# Nanobody interface review: a bacterial cupin type-2 domain protein

The target is a bacterial cupin type-2 domain-containing protein.

Target sequence: MKNLFDKKNIDWSKEISEILATGSNVRVERIVSTGQSSPKDFWYDQEEFEWVCVIQGEGIIDWADGARRTLKVGDWVLISPHEKHRVSSTTKEPPCIWLAFFWKE

Starting nanobody (both chains are numbered sequentially): EVQLQESGGGLVQAGGSLRLSCAASGSISKYYVMGWYRQAPGKQREVVAVIYSGGSTNYVDSVKGRFTISRDNAKNTVYLQMNSLKPEDTAVYYCNVSKTHRLEGDEWGKGTLVTVSS

A model of the two together, with the target as the first chain:
């Protein structure tokens, strides 16, 4: 039985992303952060839609326009293509687990 | 998994140009994001440029307009054209590929040294 809360694939030195499923234009990732944040002075500007939910711990997403969202367990956001964003904080104990869906039109 | 080998580094005067290459031992077409990173002595490794599987590119602000990332899937190679080089660009440059959205992903190269003299 597969479980999103499985403690496997945790690396305390870096963020780990695991592909759970793929389709023609979609990818599902399980992402485990252990206190990591996005690269300094870099805004993600990705090609895909991203629907992302926090299922354990907490994470903070910043947008280039100054918006900020603290995502707690059960919180989610939809990020549109080229919407500039970054993760400014994640919890280490417990690890922050994200469930993310990436797709193109 | 692939193995990555960077080349094209060296000593260059400020204002000059270099072209870095990152040759992969196998197909790079399955990777979602590929990129160049650099580490100056005593500093943390930082992202320089990334190219996504669909061809979109993204750069750290300090290199915009001066650096261009590109790829050739037939040659399994990612390039970084570096123009108008400055002494602060001096670093070891690494390439990286990822099957996920994560920038510092599955495989790293061994690095190539770029030194920009004033």
């Amino acid at each position: 039985m597969k479980n999103l809360f499985d403690k496997k694939n945790i690396d305390w030195s870096k963020e780990i992303s695991e592909i759970l499923a793929t389709g023609s234009n979609v990818r599902v990732e399980r992402i485990v952060s252990t206190g990591q944040s996005s690269p300094k002075d870099f805004w993600y500007d990705q090609e895909e839609f991203e629907w992302v939910c926090v299922i354990q711990g907490e994470g903070i997403i910043d947008w280039a326009d100054g918006a900020r969202r603290t995502l707690k367990v059960g919180d989610w956001v939809l990020i549109s293509p080229h919407e500039k964003h970054r993760v400014s904080s994640t919890t280490k104990e417990p690890p922050c687990i994200w469930l993310a869906f990436f797709w193109k039109e | 998994e692939v193995q990555l080998q960077e080349s094209g580094g060296g000593l260059v005067q400020a204002g000059g140009s270099l072209r870095l290459s990152c040759a992969a031992s196998g197909s790079i077409s399955k990777y979602y994001v590929m990129g160049w990173y650099r580490q100056a002595p005593g500093k943390q490794r930082e992202v320089v440029a990334v190219i996504y599987s669909g061809g979109s590119t993204n750069y750290v602000d300090s290199v915009k307009g001066r650096f261009t990332i590109s790829r050739d899937n037939a040659k399994n190679t990612v390039y970084l054209q570096m123009n108008s080089l400055k002494p602060e660009d001096t670093a070891v440059y690494y390439c990286n590929v990822s099957k996920t959205h994560r920038l510092e992903g599955d495989e790293w190269g061994k690095g190539t040294l770029v030194t920009v003299s004033s």

Every structure and binding outcome here is a computational prediction, not a measurement.

## CDR2 and CDR1 at the target's acidic loop

Step 1 combines S53V and N58R in CDR2. The binder's Ser53 only grazes target Glu47 and Lys104, while its Asn58 rests on target Phe42 and hydrogen-bonds to the Trp43 backbone. Predicted binding is far worse than that of the starting design. The model finds no reliable placement for the binder. A long arginine may fit poorly against this loop, but the two effects cannot be separated.

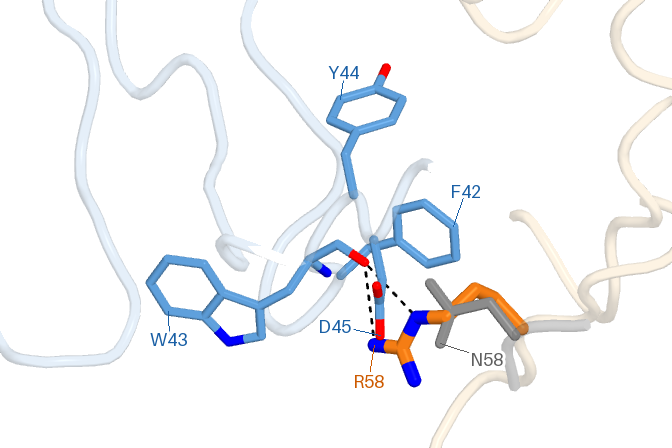
N58R near target Phe42, Trp43, Tyr44 and Asp45, with the old side chain gray, the new one orange and target residues blue. The close-ups each come from a single predicted structure, whose polar contacts are dashed; the text follows the consensus of the predictions, so the two can differ.

Step 2 makes Y32E in CDR1, where the tyrosine lies against target Arg27 and Glu48 and hydrogen-bonds to the latter. The variant shows poorer predicted binding. The glutamate still touches Glu48 and forms a salt bridge with target Lys104, and binder Tyr52 picks up target Asp45. These gains probably cannot offset losing the ring and placing a negative charge near target Glu47 and Glu48.

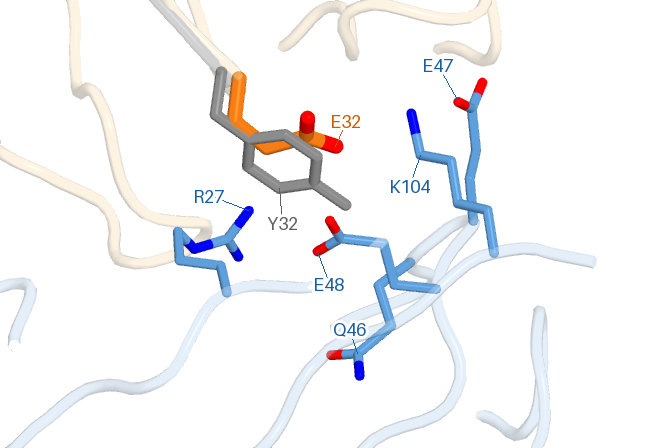
Y32E with target Arg27, Glu47, Glu48 and Lys104.

Step 3 tries S53D alone, replacing the serine that brushes target Glu47 and Lys104. Carrying it, the nanobody is predicted to bind more strongly than the starting design. Asp53 forms a salt bridge with Lys104, which appears to outweigh the like charge of nearby Glu47. This variant becomes the best design so far.

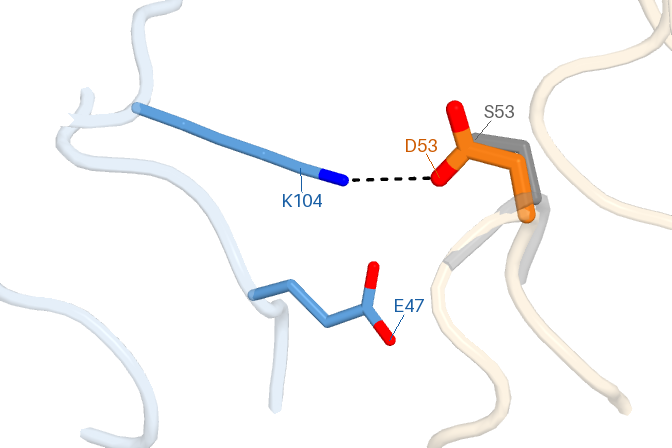
S53D with target Glu47 and Lys104.

## CDR3 and its neighbors on the strands and aromatic patch

Step 4 pairs V33L in CDR1 with H101S in CDR3. Val33 has no lasting contact with the target. His101 hydrogen-bonds to target Glu29 through backbone and side chain, and sits against Glu29, Ile31 and Phe102. Together the substitutions produce a predicted gain in binding, and both are carried forward.

Leu33 also stays clear of the target, while Ser101 keeps the Glu29 bonds and the Phe102 contact. Binder Arg102 now reaches target Ile31, and binder Val50 meets target Phe42. Binder Tyr52 shifts from target Glu47 to Asp45, and binder Val60 leaves target Asp41. The smaller serine may let the loops settle differently, though Leu33 could contribute indirectly.

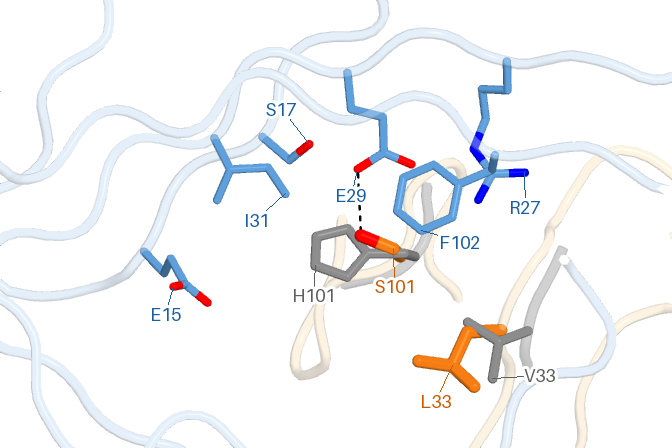
H101S and V33L with target Glu29, Ile31 and Phe102.

Step 5 makes Y32D, removing the binder's ring from target Arg27. Predicted binding is far worse than that of the best design so far, and no dependable complex emerges. Aspartate could in principle pair with arginine, but it probably cannot replace the ring's broad surface, and it adds negative charge beside an acidic loop.

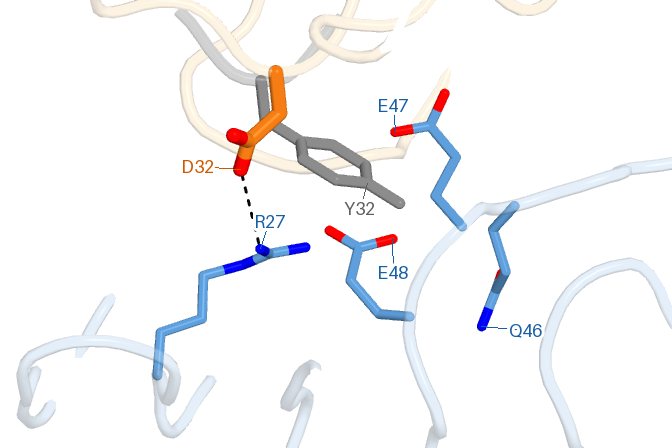
Y32D with target Arg27, Gln46, Glu47 and Glu48.

Step 6 makes R102S in CDR3. The arginine lies along target Glu15 and Ile31 and forms a salt bridge with Glu15. The variant shows poorer predicted binding. Serine only skims target Glu15 and Ser17, so the cost likely reflects the loss of both charge and reach.

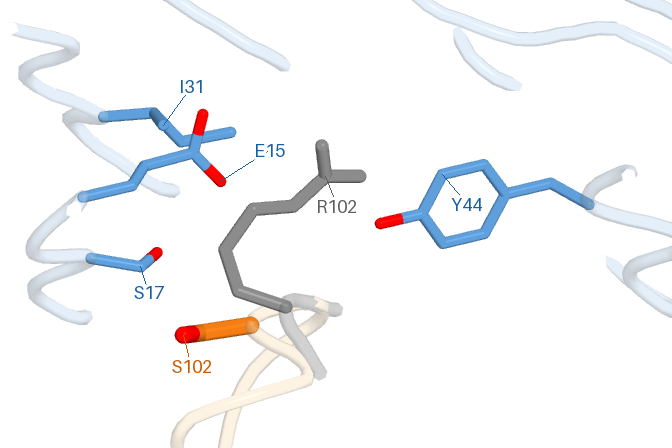
R102S with target Glu15, Ser17 and Ile31.

Step 7 makes L103S, replacing a CDR3 leucine nestled against target Pro39, Phe42 and Tyr44. The result is predicted to be a far weaker binder than the best design so far. Serine holds no stable contact, although binder Val60 regains target Asp41. The proline and aromatic rings form a hydrophobic patch that a small polar side chain probably cannot cover.

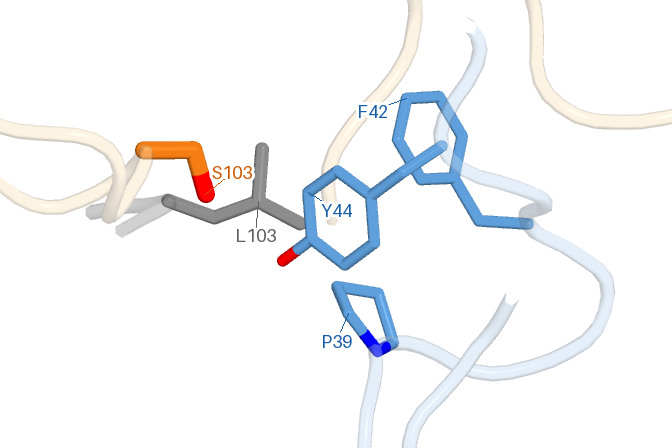
L103S with target Pro39, Phe42 and Tyr44.

Step 8 combines V50F and S101I. Binder Val50 touches target Phe42, and Ser101 hydrogen-bonds to target Glu29 and touches Phe102. The pair produces a large predicted loss in binding. Phe50 still meets Phe42. Ile101 keeps its backbone bond to Glu29 and contacts target Tyr44 and Phe102, but has no hydroxyl for the side-chain bond. Binder Gly55 and Ser56 each give up a hydrogen bond to target Glu47. Added bulk may displace CDR2, though neither substitution can be blamed alone.

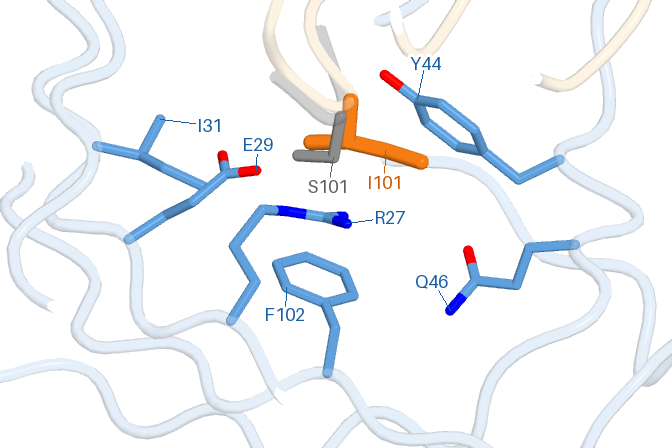
S101I with target Glu29, Tyr44 and Phe102.

## CDR2 along the loop from Asp41 to Glu47

Step 9 makes N58S. In the current design, the binder's asparagine hydrogen-bonds to the backbone of target Trp43 and leans on Asp45. Predicted binding is better than that of the best design so far, and the substitution is kept. Ser58 bonds to the backbones of both Trp43 and Asp45 and touches Phe42. Binder framework residue Asp61 also gains a backbone-to-backbone bond with target Asp41. The shorter side chain plausibly lets this face of the nanobody lie closer to the loop.

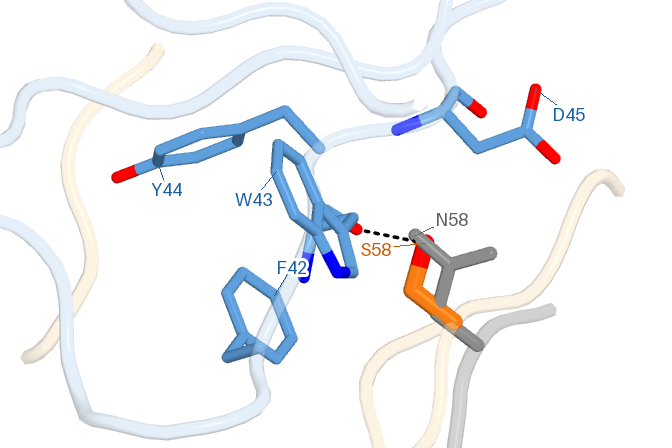
N58S with target Phe42, Trp43 and Asp45.

Step 10 pairs Y52R with S58H. Binder Tyr52 covers target Asp45 and Gln46 and hydrogen-bonds to the Asp45 backbone, while Ser58 makes the contacts just described. The variant shows much poorer predicted binding, and its position on the target is too uncertain to read. Arginine might seem suited to an acidic loop, but the pair removes two side chains that bond to its backbone, which may matter more than charge.

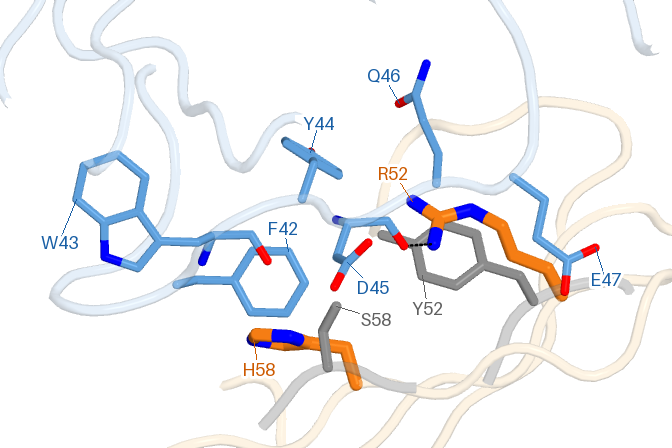
Y52R and S58H along the target loop from Phe42 to Glu47.

Step 11 makes V50Q at the binder valine that rests on target Phe42. With it, the nanobody is expected to bind far more weakly than the best design so far. Gln50 still touches Phe42, and binder Asp106 gains a salt bridge with target Lys14. However, binder Leu103 loses target Pro39 and Phe42, and Tyr52 loses its bond to target Asp45. A side chain larger than valine probably crowds its neighbors, which would also fit the V50F pair.

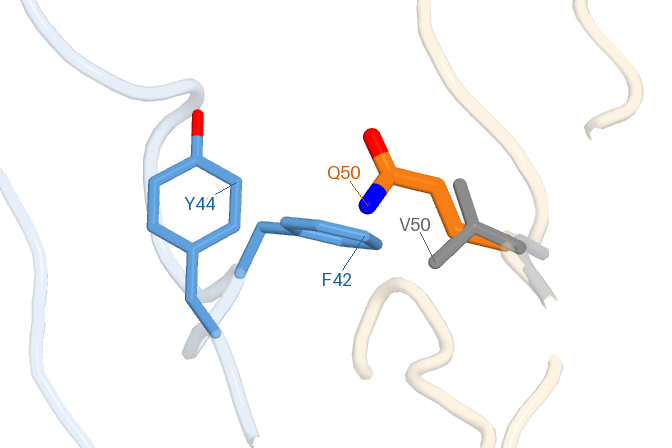
V50Q with target Phe42 and Tyr44.

Step 12 combines S56W and K99R. Binder Ser56 sits against target Glu47 and bonds to it through its own backbone, while Lys99 hardly reaches target Ile19. Together they produce a large predicted loss in binding. Trp56 spreads over target Asp45, Glu47 and His82 but lacks the backbone bond, and Arg99 only grazes target Ile19 and Arg27. The bulky ring may disturb the CDR2 turn, although the arginine's share is unknown.

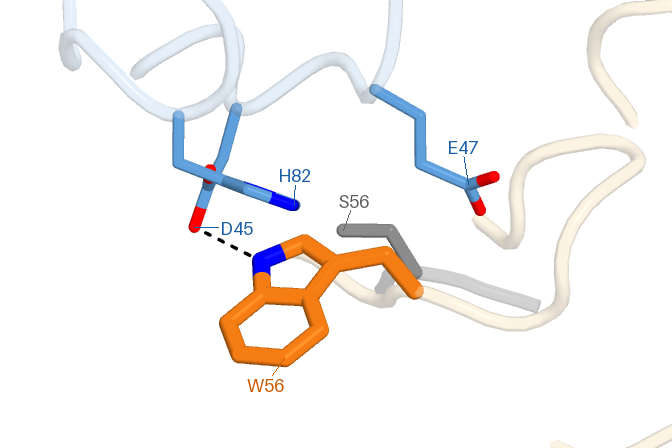
S56W with target Asp45, Glu47 and His82.

## CDR1, CDR2 and CDR3 across the interface

Step 13 makes Y32Q at the binder tyrosine lying on target Arg27. Predicted binding is far worse than that of the best design so far. Glutamine still touches Arg27, and binder Asp53 is no longer near the like-charged target Glu48, so the contacts do not explain the loss. Since this replacement is neutral, charge repulsion cannot be the whole story at position 32. The ring itself seems to matter.

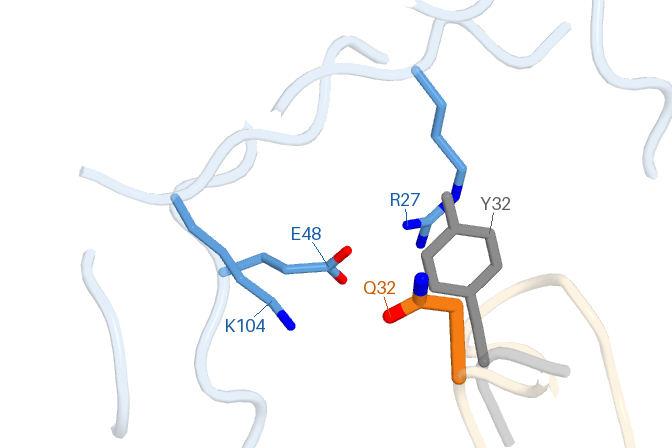
Y32Q with target Arg27, Glu48 and Lys104.

Step 14 pairs S56A with L103Y. Binder Ser56 contacts target Glu47, and Leu103 covers target Pro39, Phe42 and Tyr44. The variant shows much poorer predicted binding. Both new residues retain those contacts, and binder Arg102 gains a hydrogen bond to target Tyr44. However, Arg102 leaves target Ser17, and binder Ser58 loses its bond to the target's Asp45 backbone. Tyrosine may be too large for the patch, but the missing serine hydroxyl could also count.

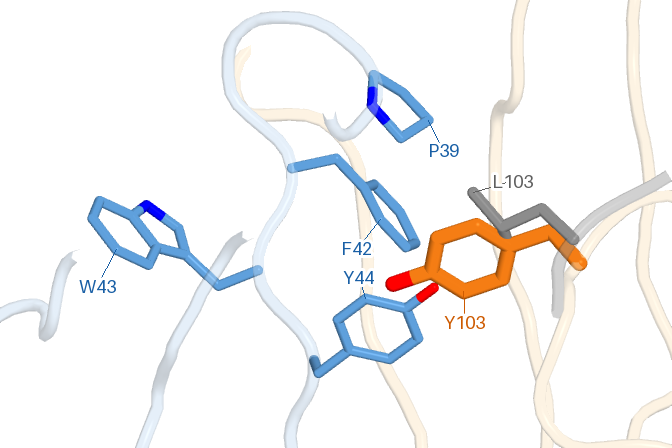
L103Y with target Pro39, Phe42, Trp43 and Tyr44.

Step 15 makes Y32S, again at the ring that meets target Arg27. This nanobody is predicted to bind far more weakly than the best design so far. Serine scarcely reaches target Arg27 or Glu48. Binder Tyr52 gains target Glu47, but binder Ser58 and Asp61 lose their bonds to target Asp45 and Asp41. These distant changes suggest that the tyrosine helps set the angle of the whole nanobody.

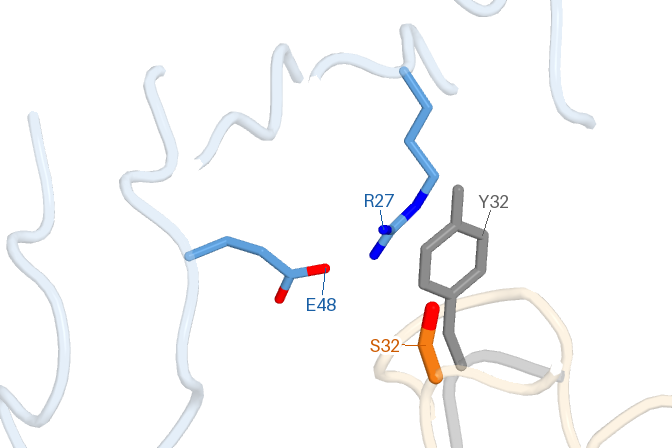
Y32S with target Arg27 and Glu48.

Step 16 makes T100Y in CDR3, where the threonine lies on target Ser17 and Ile19. The substitution produces a predicted loss in binding. Tyrosine keeps those contacts and extends to target Glu18 and Glu29. Binder Leu103 gains a backbone bond to target Tyr44, while binder Arg102 loses target Ser17. The wider contact does not help, perhaps because the ring nudges CDR3 out of its preferred position.

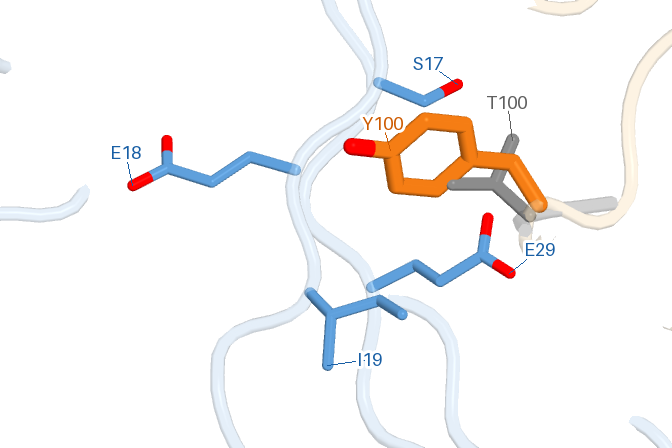
T100Y with target Ser17, Glu18, Ile19 and Glu29.

Step 17 repeats L103S, now with Ser58 present and the leucine still on target Pro39, Phe42 and Tyr44. Predicted binding is far worse than that of the best design so far. Ser103 again makes no lasting contact, and binder Ser58 loses its bond to target Asp45. The same result in two backgrounds supports a need for hydrophobic cover here.

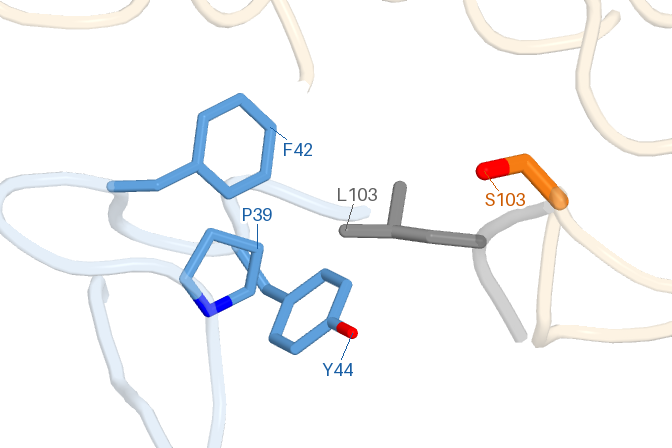
L103S with target Pro39, Phe42 and Tyr44.

Step 18 tests S58H alone, replacing the serine that touches target Phe42 and bonds to the Trp43 and Asp45 backbones. The variant shows poorer predicted binding. Histidine lies against Phe42 and Trp43 and keeps the Trp43 bond, but the Asp45 bond disappears, as does the bond between binder Asp61 and target Asp41. A larger residue probably holds the loop away. The loss is milder than in step 10, suggesting that Y52R added to the cost there.

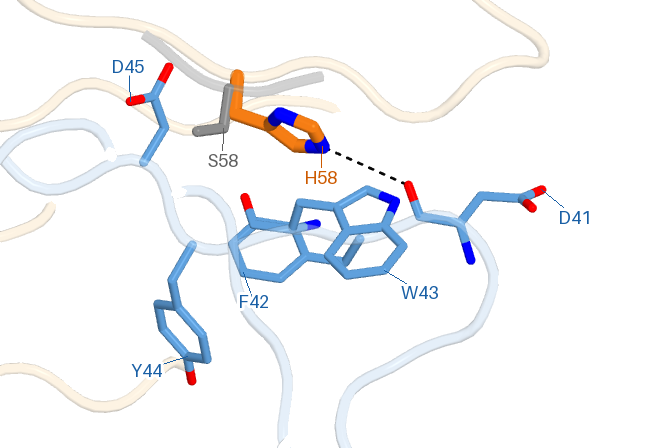
S58H along the target loop from Asp41 to Asp45.

Step 19 makes E104Y in CDR3, where the binder's glutamate bonds to target Lys14 through its backbone. With tyrosine, the nanobody is predicted to bind about as well as the best design so far, and the substitution is not kept. The backbone bond persists, which likely explains why the side chain makes little difference.

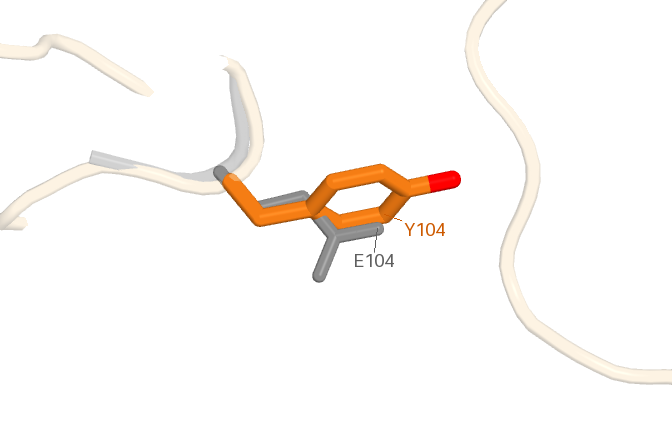
E104Y, with no target residue close enough to be drawn.

## The resulting design

The best design overall comes from step 9 and carries V33L, S53D, N58S and H101S. It is predicted to bind far better than the starting nanobody, with a confidently modelled interface.

Final sequence: EVQLQESGGGLVQAGGSLRLSCAASGSISKYYLMGWYRQAPGKQREVVAVIYDGGSTSYVDSVKGRFTISRDNAKNTVYLQMNSLKPEDTAVYYCNVSKTSRLEGDEWGKGTLVTVSS

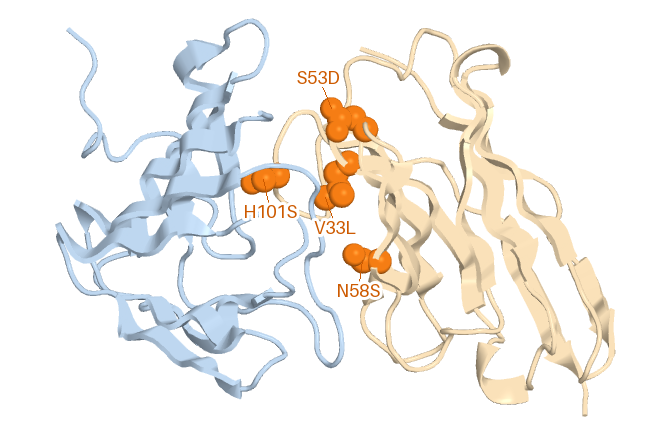
The final complex, with the target pale blue, the binder pale orange and the side chains that differ from the start as orange spheres.

## What the target wants from a binder

The predictions favor compact hydrophobic residues on the target's Pro39, Phe42 and Tyr44 patch, with leucine at binder position 103 and valine at 50. They also favor tyrosine at binder position 32 against target Arg27, where every acidic or neutral polar replacement tried lowers predicted binding.

Along the target's acidic loop, the favored contacts are largely backbone hydrogen bonds. Binder Ser58 and Tyr52 bond to the loop's main chain, Asp61 pairs its backbone with target Asp41, and the backbone of binder Gly54, Gly55 and Ser56 holds target Glu47. Charge appears useful where it has a specific partner, as with binder Asp53 at target Lys104 and binder Arg102 at target Glu15.

On the target's strands, the predictions favor a small threonine at binder position 100 and a hydrogen-bonding side chain at 101 facing target Glu29. Serine serves there, though its gain was seen only together with V33L. Binder position 104 works through its backbone and tolerates tyrosine.

The predictions argue against shrinking binder Tyr32, Arg102 or Leu103, and against enlarging positions 50, 58 or 100. Paired substitutions raise the same concern about bulk at 56 and 103, with less certainty. On this target, touching more residues does not by itself improve predicted binding.